Designing a minibinder for a Halorubrum output domain

How can one small protein satisfy a strand that needs hydrogen-bond partners, nonpolar side chains that need cover, and nearby acidic groups that prefer water or a counter-charge? That is the problem posed by this site on the halobacterial output domain-containing protein from Halorubrum. All structures and outcomes here come from a computational model, so they are likely but untested predictions.

Target sequence: MIDEPNRTGNDDGSGTAGVVHSRYDWSETTPVEAVIEVVAVAVDREPTTLDSLSESIDTDALNEVFRSNDSGTVHEGTSVSFVFADRHVSVHASGDVFVSPVPSDE

Starting binder, 74 residues: PPNYELLYKEEEDGLYLYLYYDPENKKYIIALYDGDSKDFSNGNYIYVEFTDPDQIEPNLALFKKYLEKKLKKR

Predicted complex (target, then binder):
């Protein structure tokens, strides 16, 4: 039950595709919490082994973008994108969080 | 590439803060780049996209604070 390194075989995580997506309710989960969870799945690591998100971006500002415009309809066009843990992360007012590989330089 | 309209720019010590308007999609973009990372593989970036012009001032203020924080690390 807990003896396997990854118990997401029947979950919405997709480690083999390299792109991970989850949807959250921003009234119940903060964007910062959601990013940490989705990135941890994407890189297949424990959340506690990730570098602190606050060292990479302003976590209060990330939460404020979606909180200061917390009318559901006001947020519809808003998304924030950045790089964390060598992944591209996008956070959307809809509640969607996408984590994908950083595009290769050609 | 989109025909973005540049509405604001600030460049200090290799950090670049831009505000764009995309007339095709009617959205605003505020982007902060660290270094000459136009291709995203050579530096750090963060950006916000939004459609409500009332969000320009608060979002730009947040990104200006982030720029100040990154400048202090230099």
């Amino acid at each position: 039950m807990i003896d396997e390194p990854n118990r997401t075989g029947n979950d919405d995580g997709s480690g083999t595709a390299g792109v991970v997506h989850s949807r959250y309710d921003w009234s119940e989960t903060t964007p910062v919490e959601a990013v940490i969870e989705v990135v941890a799945v994407a890189v297949d690591r424990e959340p506690t082994t990730l570098d602190s998100l606050s060292e990479s971006i302003d976590t209060d500002a990330l939460n404020e973008v979606f909180r200061s415009n917390d009318s559901g309809t006001v947020h519809e066009g808003t998304s924030v994108s950045f790089v964390f843990a060598d992944r591209h992360v996008s956070v959307h007012a809809s509640g969607d969080v996408f984590v994908s590989p950083v595009p290769s330089d050609e | 590439p989109p025909n973005y309209e540049l509405l604001y720019k600030e460049e200090e010590d290799g950090l670049y803060l831009y505000l764009y308007y995309d007339p095709e999609n009617k959205k605003y973009i505020i982007a902060l780049y660290d270094g000459d990372s136009k291709d995203f593989s050579n530096g750090n970036y963060i950006y916000v996209e939004f459609t409500d012009p009332d969000q320009i001032e608060p979002n730009l203020a947040l990104f200006k604070k982030y720029l100040e924080k990154k400048l202090k690390k230099r």

Residues are the binder's unless marked as the target's. At the start, Y47 and E49, in the binder's fourth strand, make backbone hydrogen bonds with target S81 and S79. Neighboring I46, V48 and F50 cover target I57, T78, V80 and F82. From the binder's helix, L62 meets target A61, E64 and V65, Y66 lies against target I57 and D58, and K69 forms a salt bridge with target D58. Each step edits the current lead and is compared with it.

Step 1. What do D39V and I46M do to the starting design?

Prediction: The ranking is essentially unchanged, and the starting design stays. Loop position 39 has no lasting target contact with either residue. M46 covers target I57, V80 and F82 just as isoleucine does, suggesting that this nonpolar patch accepts either shape.

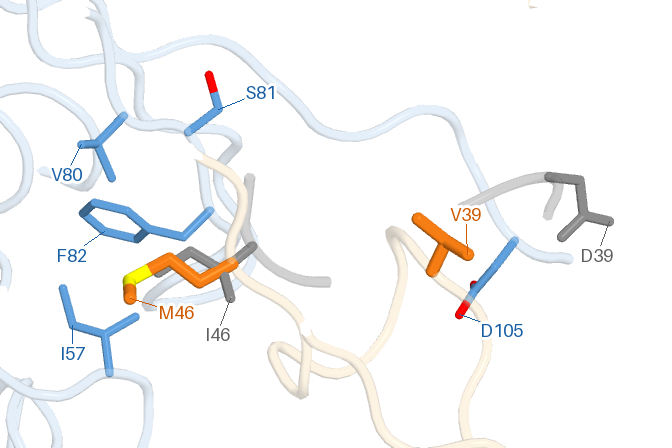
I46M and D39V with target I57, V80, S81, F82 and D105; old side chains are gray, new ones orange and target residues blue. In every panel, a dashed line is a polar contact in that particular model; the text counts only contacts that most of the models share.

Step 2. How does the binder fare with E49L and T51S?

Prediction: It ranks lower, and the model cannot place it reliably. E49 had bonded to target S79 through both backbone and side chain, while loop residue T51 had no regular contact. Leucine cannot make the side-chain bond, a possible cost, but without a dependable structure the cause stays open.

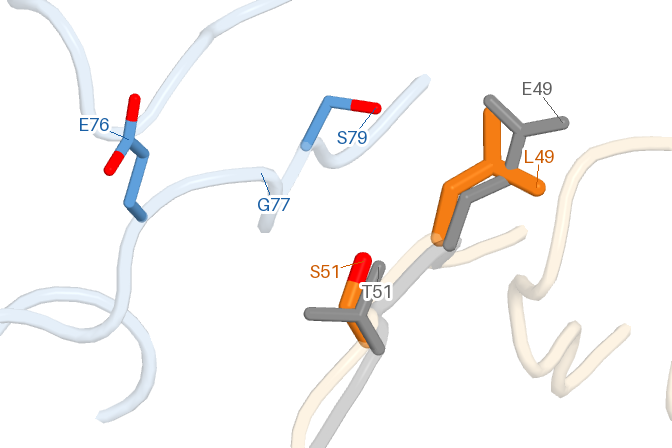
E49L and T51S with target E76, G77 and S79.

Step 3. What follows from Y18E and S41R?

Prediction: The pair comes out ahead and becomes the current lead. Position 18, in the second strand, stays off the target. In the loop, R41 brushes target P103, where serine made no contact. Y45 gains a backbone hydrogen bond with target V83, and Y47 reaches target H88. The longer strand pairing may help, though neither edit is tested alone.

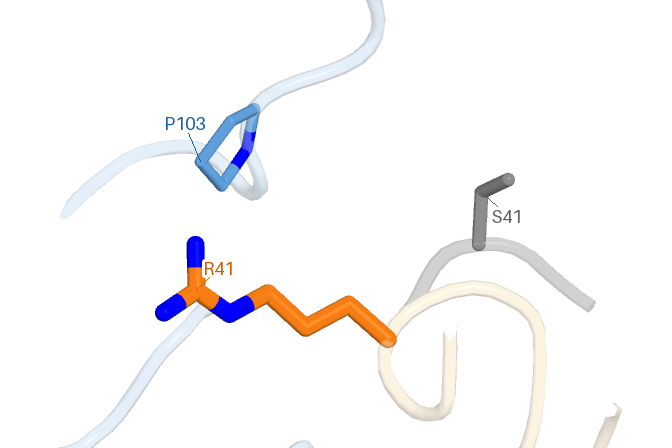
S41R with target P103, the old binder overlaid on the new pose.

Step 4. Where do L32T, Y47R and T51K leave the design?

Prediction: They are expected to enhance affinity, and all are carried forward. Position 32, in the third strand, contacts the target neither before nor after. K51 newly rests against target G77. R47 keeps the backbone bond to target S81 but gives up tyrosine's packing against target S81 and H88. F40 now meets those residues and target V83, while Y45 loses its contacts, including the new bond. Removing one ring may make room for another.

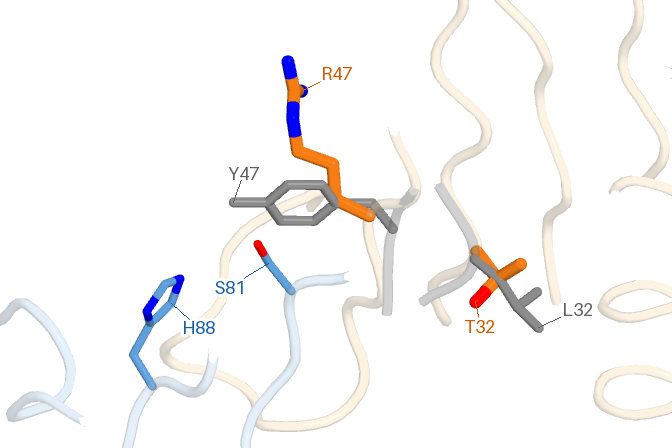
Y47R and L32T with target S81 and H88.

Step 5. What is the effect of E24K, F40Y and F63M?

Prediction: Modelled affinity falls sharply. F40 had nestled against target S81, F82, V83 and H88, whereas Y40 touches only target P103. In the helix, M63 loses phenylalanine's contacts with target I57 and A61. Loop position 24 stays clear of the target. Either lost phenylalanine could account for the drop.

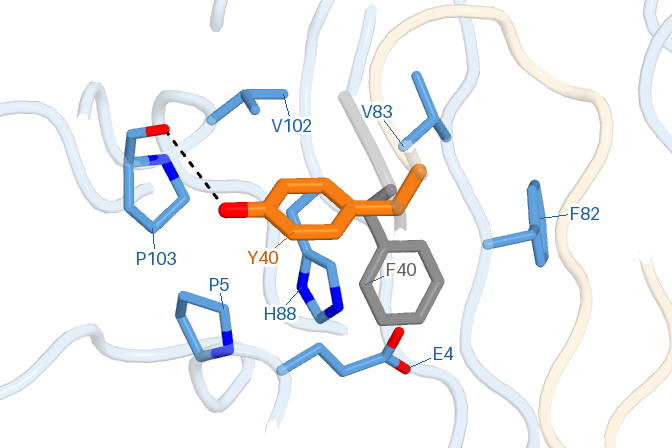
F40Y with nearby target residues, including F82, V83, H88 and P103.

Step 6. How do R47Y, N59V and L67I compare with the current lead?

Prediction: They come out far behind. Y47 again leans on target S81, but F40 loses target S81 and V83, and R41 leaves target P103. This fits the idea that the two rings compete. In the helix, V59 loses asparagine's faint contact with target V65, and position 67 remains out of contact. Q55 gains a hydrogen bond to target T78, evidently too little to compensate.

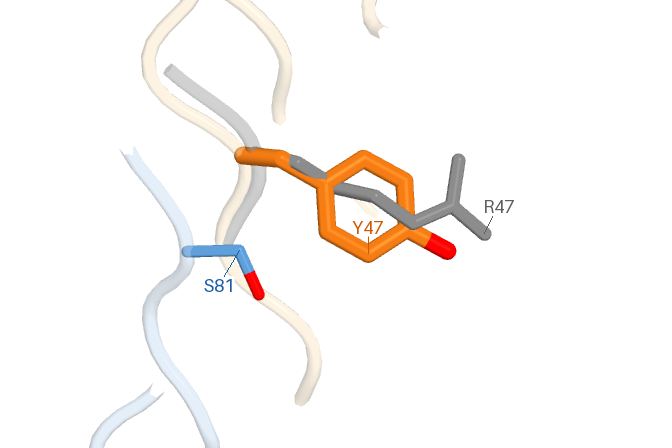
R47Y with target S81.

Step 7. What happens with N59F and L62F in the helix?

Prediction: The design ranks much lower. F59 sits more fully against target V65 than asparagine did. F62 keeps target A61 but trades target E64 and V65 for target I57 and D58. Meanwhile F63 loses target A61, Y66 loses target D58, and F40 loses target S81. The added bulk probably changes how the helix seats.

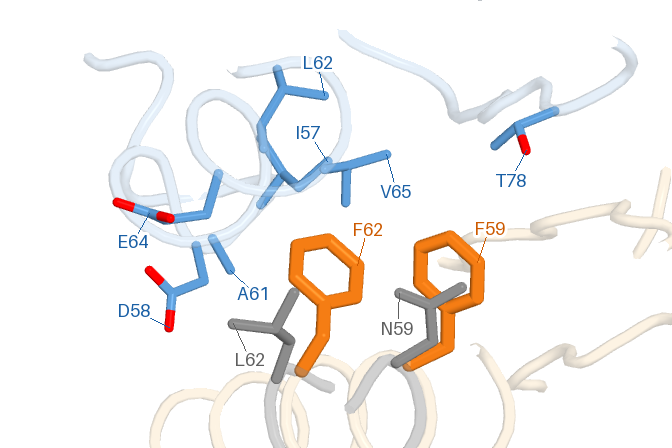
L62F and N59F with target residues including I57, D58, A61, E64 and V65.

Step 8. What comes of F40Y, G43W and R47L?

Prediction: Together they are expected to reduce affinity. Y40 holds none of phenylalanine's contacts, W43 loses glycine's light touch on target V83, and R41 loses both target P103 and a salt bridge to target D105. L47 preserves the backbone bond to target S81. The strand stays paired while the loop seems to disengage, perhaps because of the added hydroxyl or the loss of a flexible glycine.

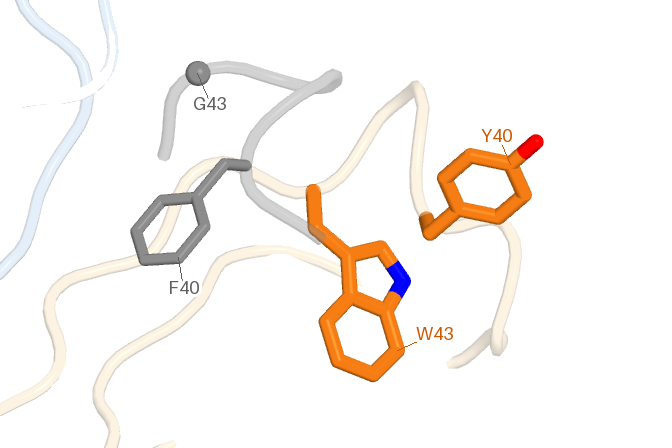
F40Y and G43W, the old binder overlaid on the new pose, with no target residue near enough to draw.

Step 9. How does the design respond to F40V, I46L and F63Y?

Prediction: It falls behind the current lead. V40 touches target H88 and P103 but not target S81, F82 or V83, so valine may be too short to replace the ring. L46 keeps target I57 and adds target V80. Y63 keeps target A61 but loses target I57.

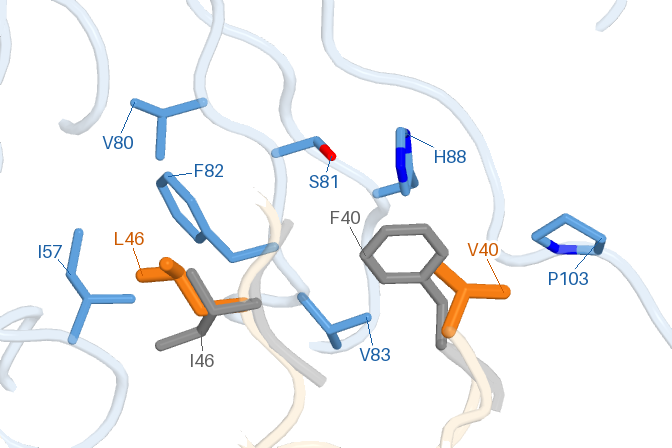
F40V and I46L with target residues including I57, V80, F82, V83, H88 and P103.

Step 10. What about F40Y, R47Y and F63M together?

Prediction: The variant ranks far lower, and the binder shifts on the target. Y40 and M63 both lose the contacts their phenylalanines made, and R41 loses its salt bridge to target D105. Y47 keeps the backbone bond and lies against target S81, which apparently cannot replace the packing lost in both loop and helix.

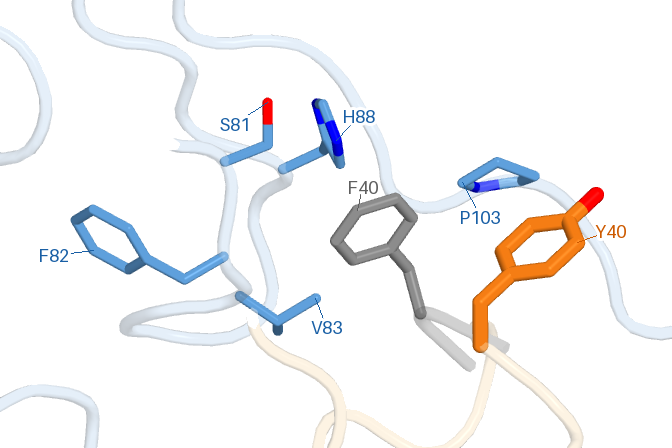
F40Y with target S81, F82, V83, H88 and P103.

Step 11. What do E10R, P23R and K72A bring?

Prediction: This design ranks higher and becomes the current lead. These positions, in the first strand, a loop and the helix, have no persistent target contact before or after, and R41 even loses its salt bridge to target D105. Contacts do not explain the gain. A more positive binder might suit this acidic target, but that is conjecture.

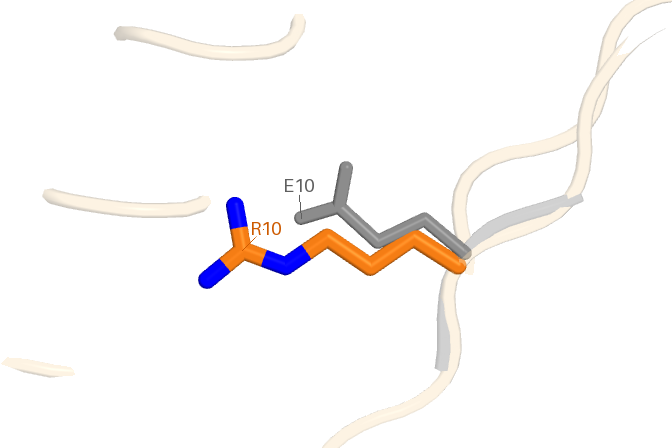
E10R, with no target residue near enough to draw.

Step 12. How do E24K and K70M fare?

Prediction: The pair comes out behind. Neither the loop position nor the helix position touches the target in either design, yet F40 slides from target S81 and F82 toward target V102 and P103, and R41 reaches target V102. The slide may matter, but its cause is unclear. Adding a lysine at position 24 is no guarantee of a gain.

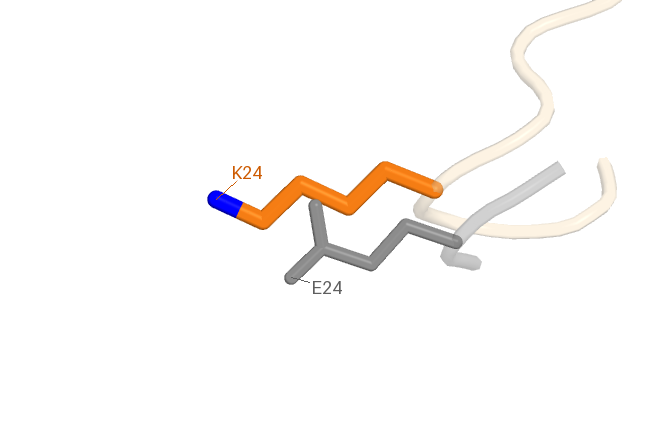
E24K, with no target residue near enough to draw.

Step 13. What results from E24K with F40Y?

Prediction: Computed affinity declines. K24 stays off the target, and Y40 again swaps the patch around target V83 for target P103. R41 gains target V102 and regains its salt bridge to target D105, while D52 loses a hydrogen bond to target H75. The drop is milder than in step 5, hinting that F63M added to that loss, although the lead has since changed.

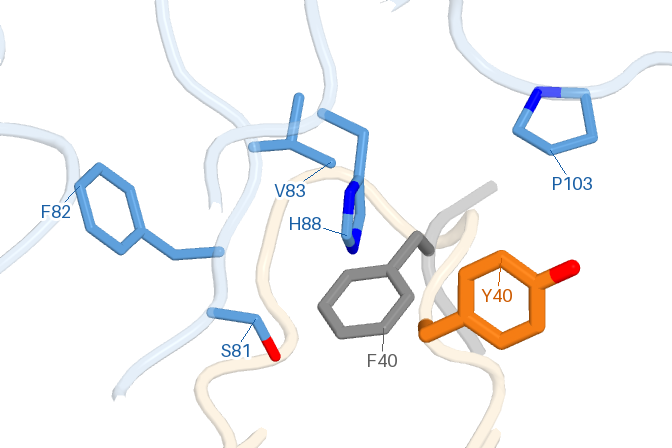
F40Y with target S81, F82, V83, H88 and P103.

Step 14. Where do R41Y, R47Y and K51T place the binder?

Prediction: It lands far behind. Y41 only grazes target V83 and V102, where arginine lay against target P103. T51 exchanges contact with target G77 for a hydrogen bond to the backbone of target E76. Y47 keeps its backbone bond, but F40 loses target S81, F82 and V83 as Y45 takes over the last two. D39 also approaches target E106, pairing like charges. The rearranged loop is a plausible cause.

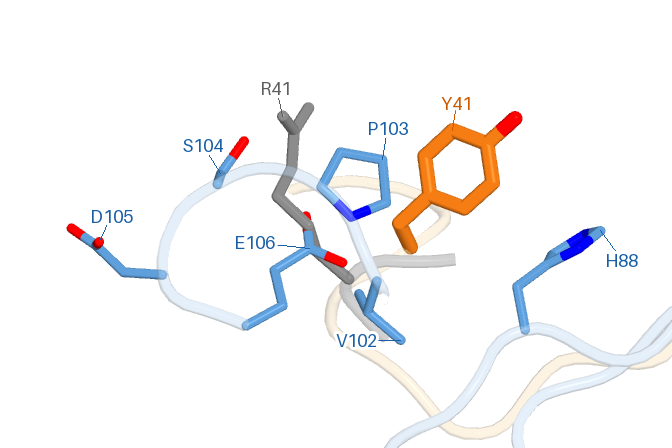
R41Y with target residues including H88, V102, P103, D105 and E106.

Step 15. What is the outcome of R41Q, F50Y and K51M?

Prediction: The ranking drops steeply, and no trustworthy binding arrangement emerges. In the current lead, these positions touch target P103, T78 and G77, respectively. The edits remove two positive charges and add a hydroxyl to a packing ring. Either change might hurt, but there are no reliable new contacts to judge by.

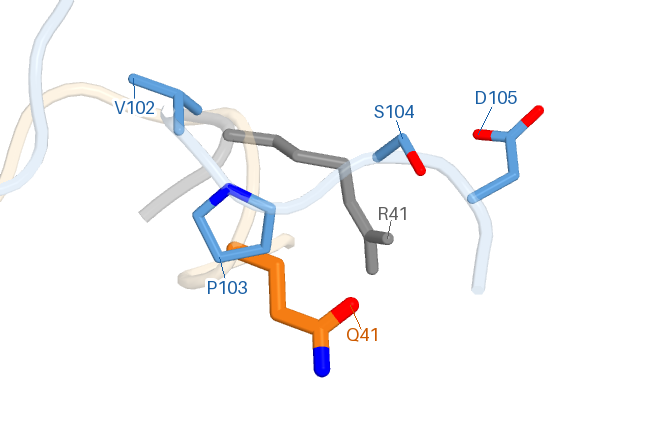
R41Q with target V102, P103, S104 and D105, the variant overlaid on the earlier design's pose.

Step 16. What do Y21W and F63M do?

Prediction: A large reduction in affinity is expected. Position 21, in the second strand, remains away from the target. M63 loses the contacts that F63 now makes with target A61 and V65. F40 also lets go of target S81 and F82, and D52 of target H75. Every variant carrying M63 ranks far lower, suggesting that flexible methionine replaces this ring poorly, though it is never tested alone.

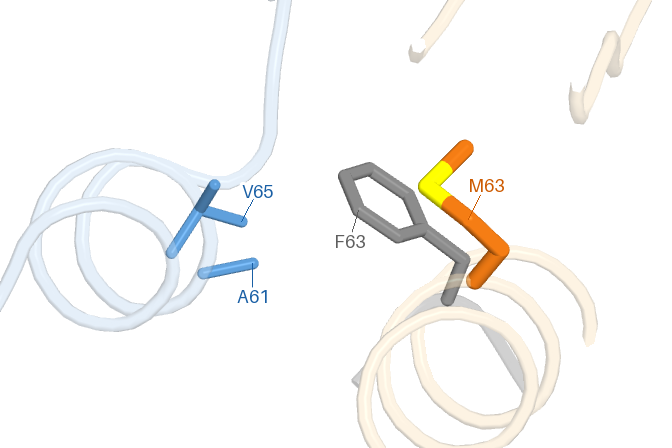
F63M with target A61 and V65.

Step 17. How does the strand take I46L, R47L and V48I?

Prediction: The design ranks much lower. L46 adds target F82 to its contact with target I57, I48 extends beyond target V80 to target V65 and T78, and L47 keeps the backbone bond. F40, however, loses target S81, F82 and H88. Extra nonpolar contact along the strand may come at the loop's expense.

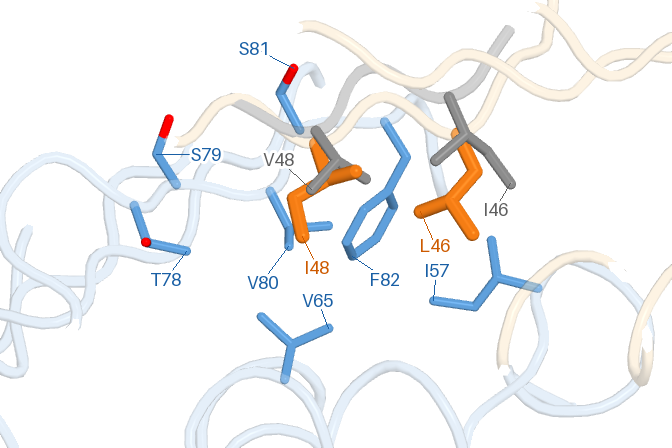
I46L and V48I with target residues including I57, V65, T78, V80 and F82.

The best design overall comes from step 11. It carries E10R, Y18E, P23R, L32T, S41R, Y47R, T51K and K72A, ranks far above the start, and has a confidently predicted interface.

Final binder: PPNYELLYKREEDGLYLELYYDRENKKYIIATYDGDSKDFRNGNYIRVEFKDPDQIEPNLALFKKYLEKKLAKR

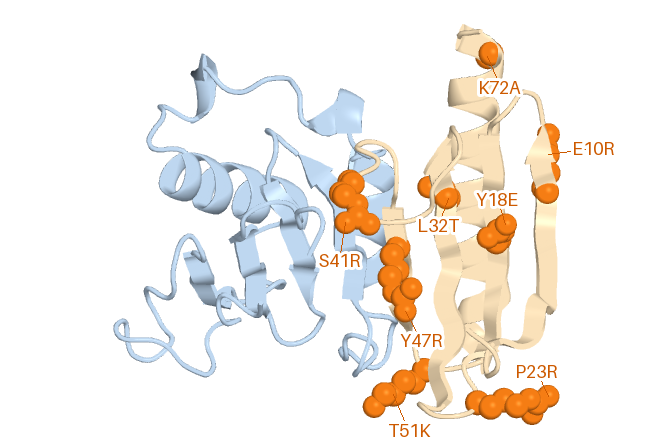
The final complex, with the target pale blue, the binder pale orange and side chains that differ from the start as orange spheres.

What does this target want from a binder? The predictions favor a strand paired through the backbones of positions 47 and 49 with target S81 and S79, with nonpolar I46, V48 and F50 covering target I57, V80 and T78. They favor phenylalanine at 40, against target S81, F82, V83 and H88, accompanied by arginines at 41 and 47. At the strand's other end, K51 meets target G77, while polar D52 and Q55 hydrogen-bond to target H75. On the helix, they favor leucine at 62 and phenylalanine at 63 against target A61 and V65, Y66 over target I57 and D58, and positive K69 opposite target D58.

The predictions disfavor tyrosine or valine at 40, tyrosine or leucine in place of R47, methionine at 63, and the paired rings at 59 and 62. These edits all come with others, so each warning is an inference. The recurring pattern is that new contacts do not pay off when F40 is displaced from its patch.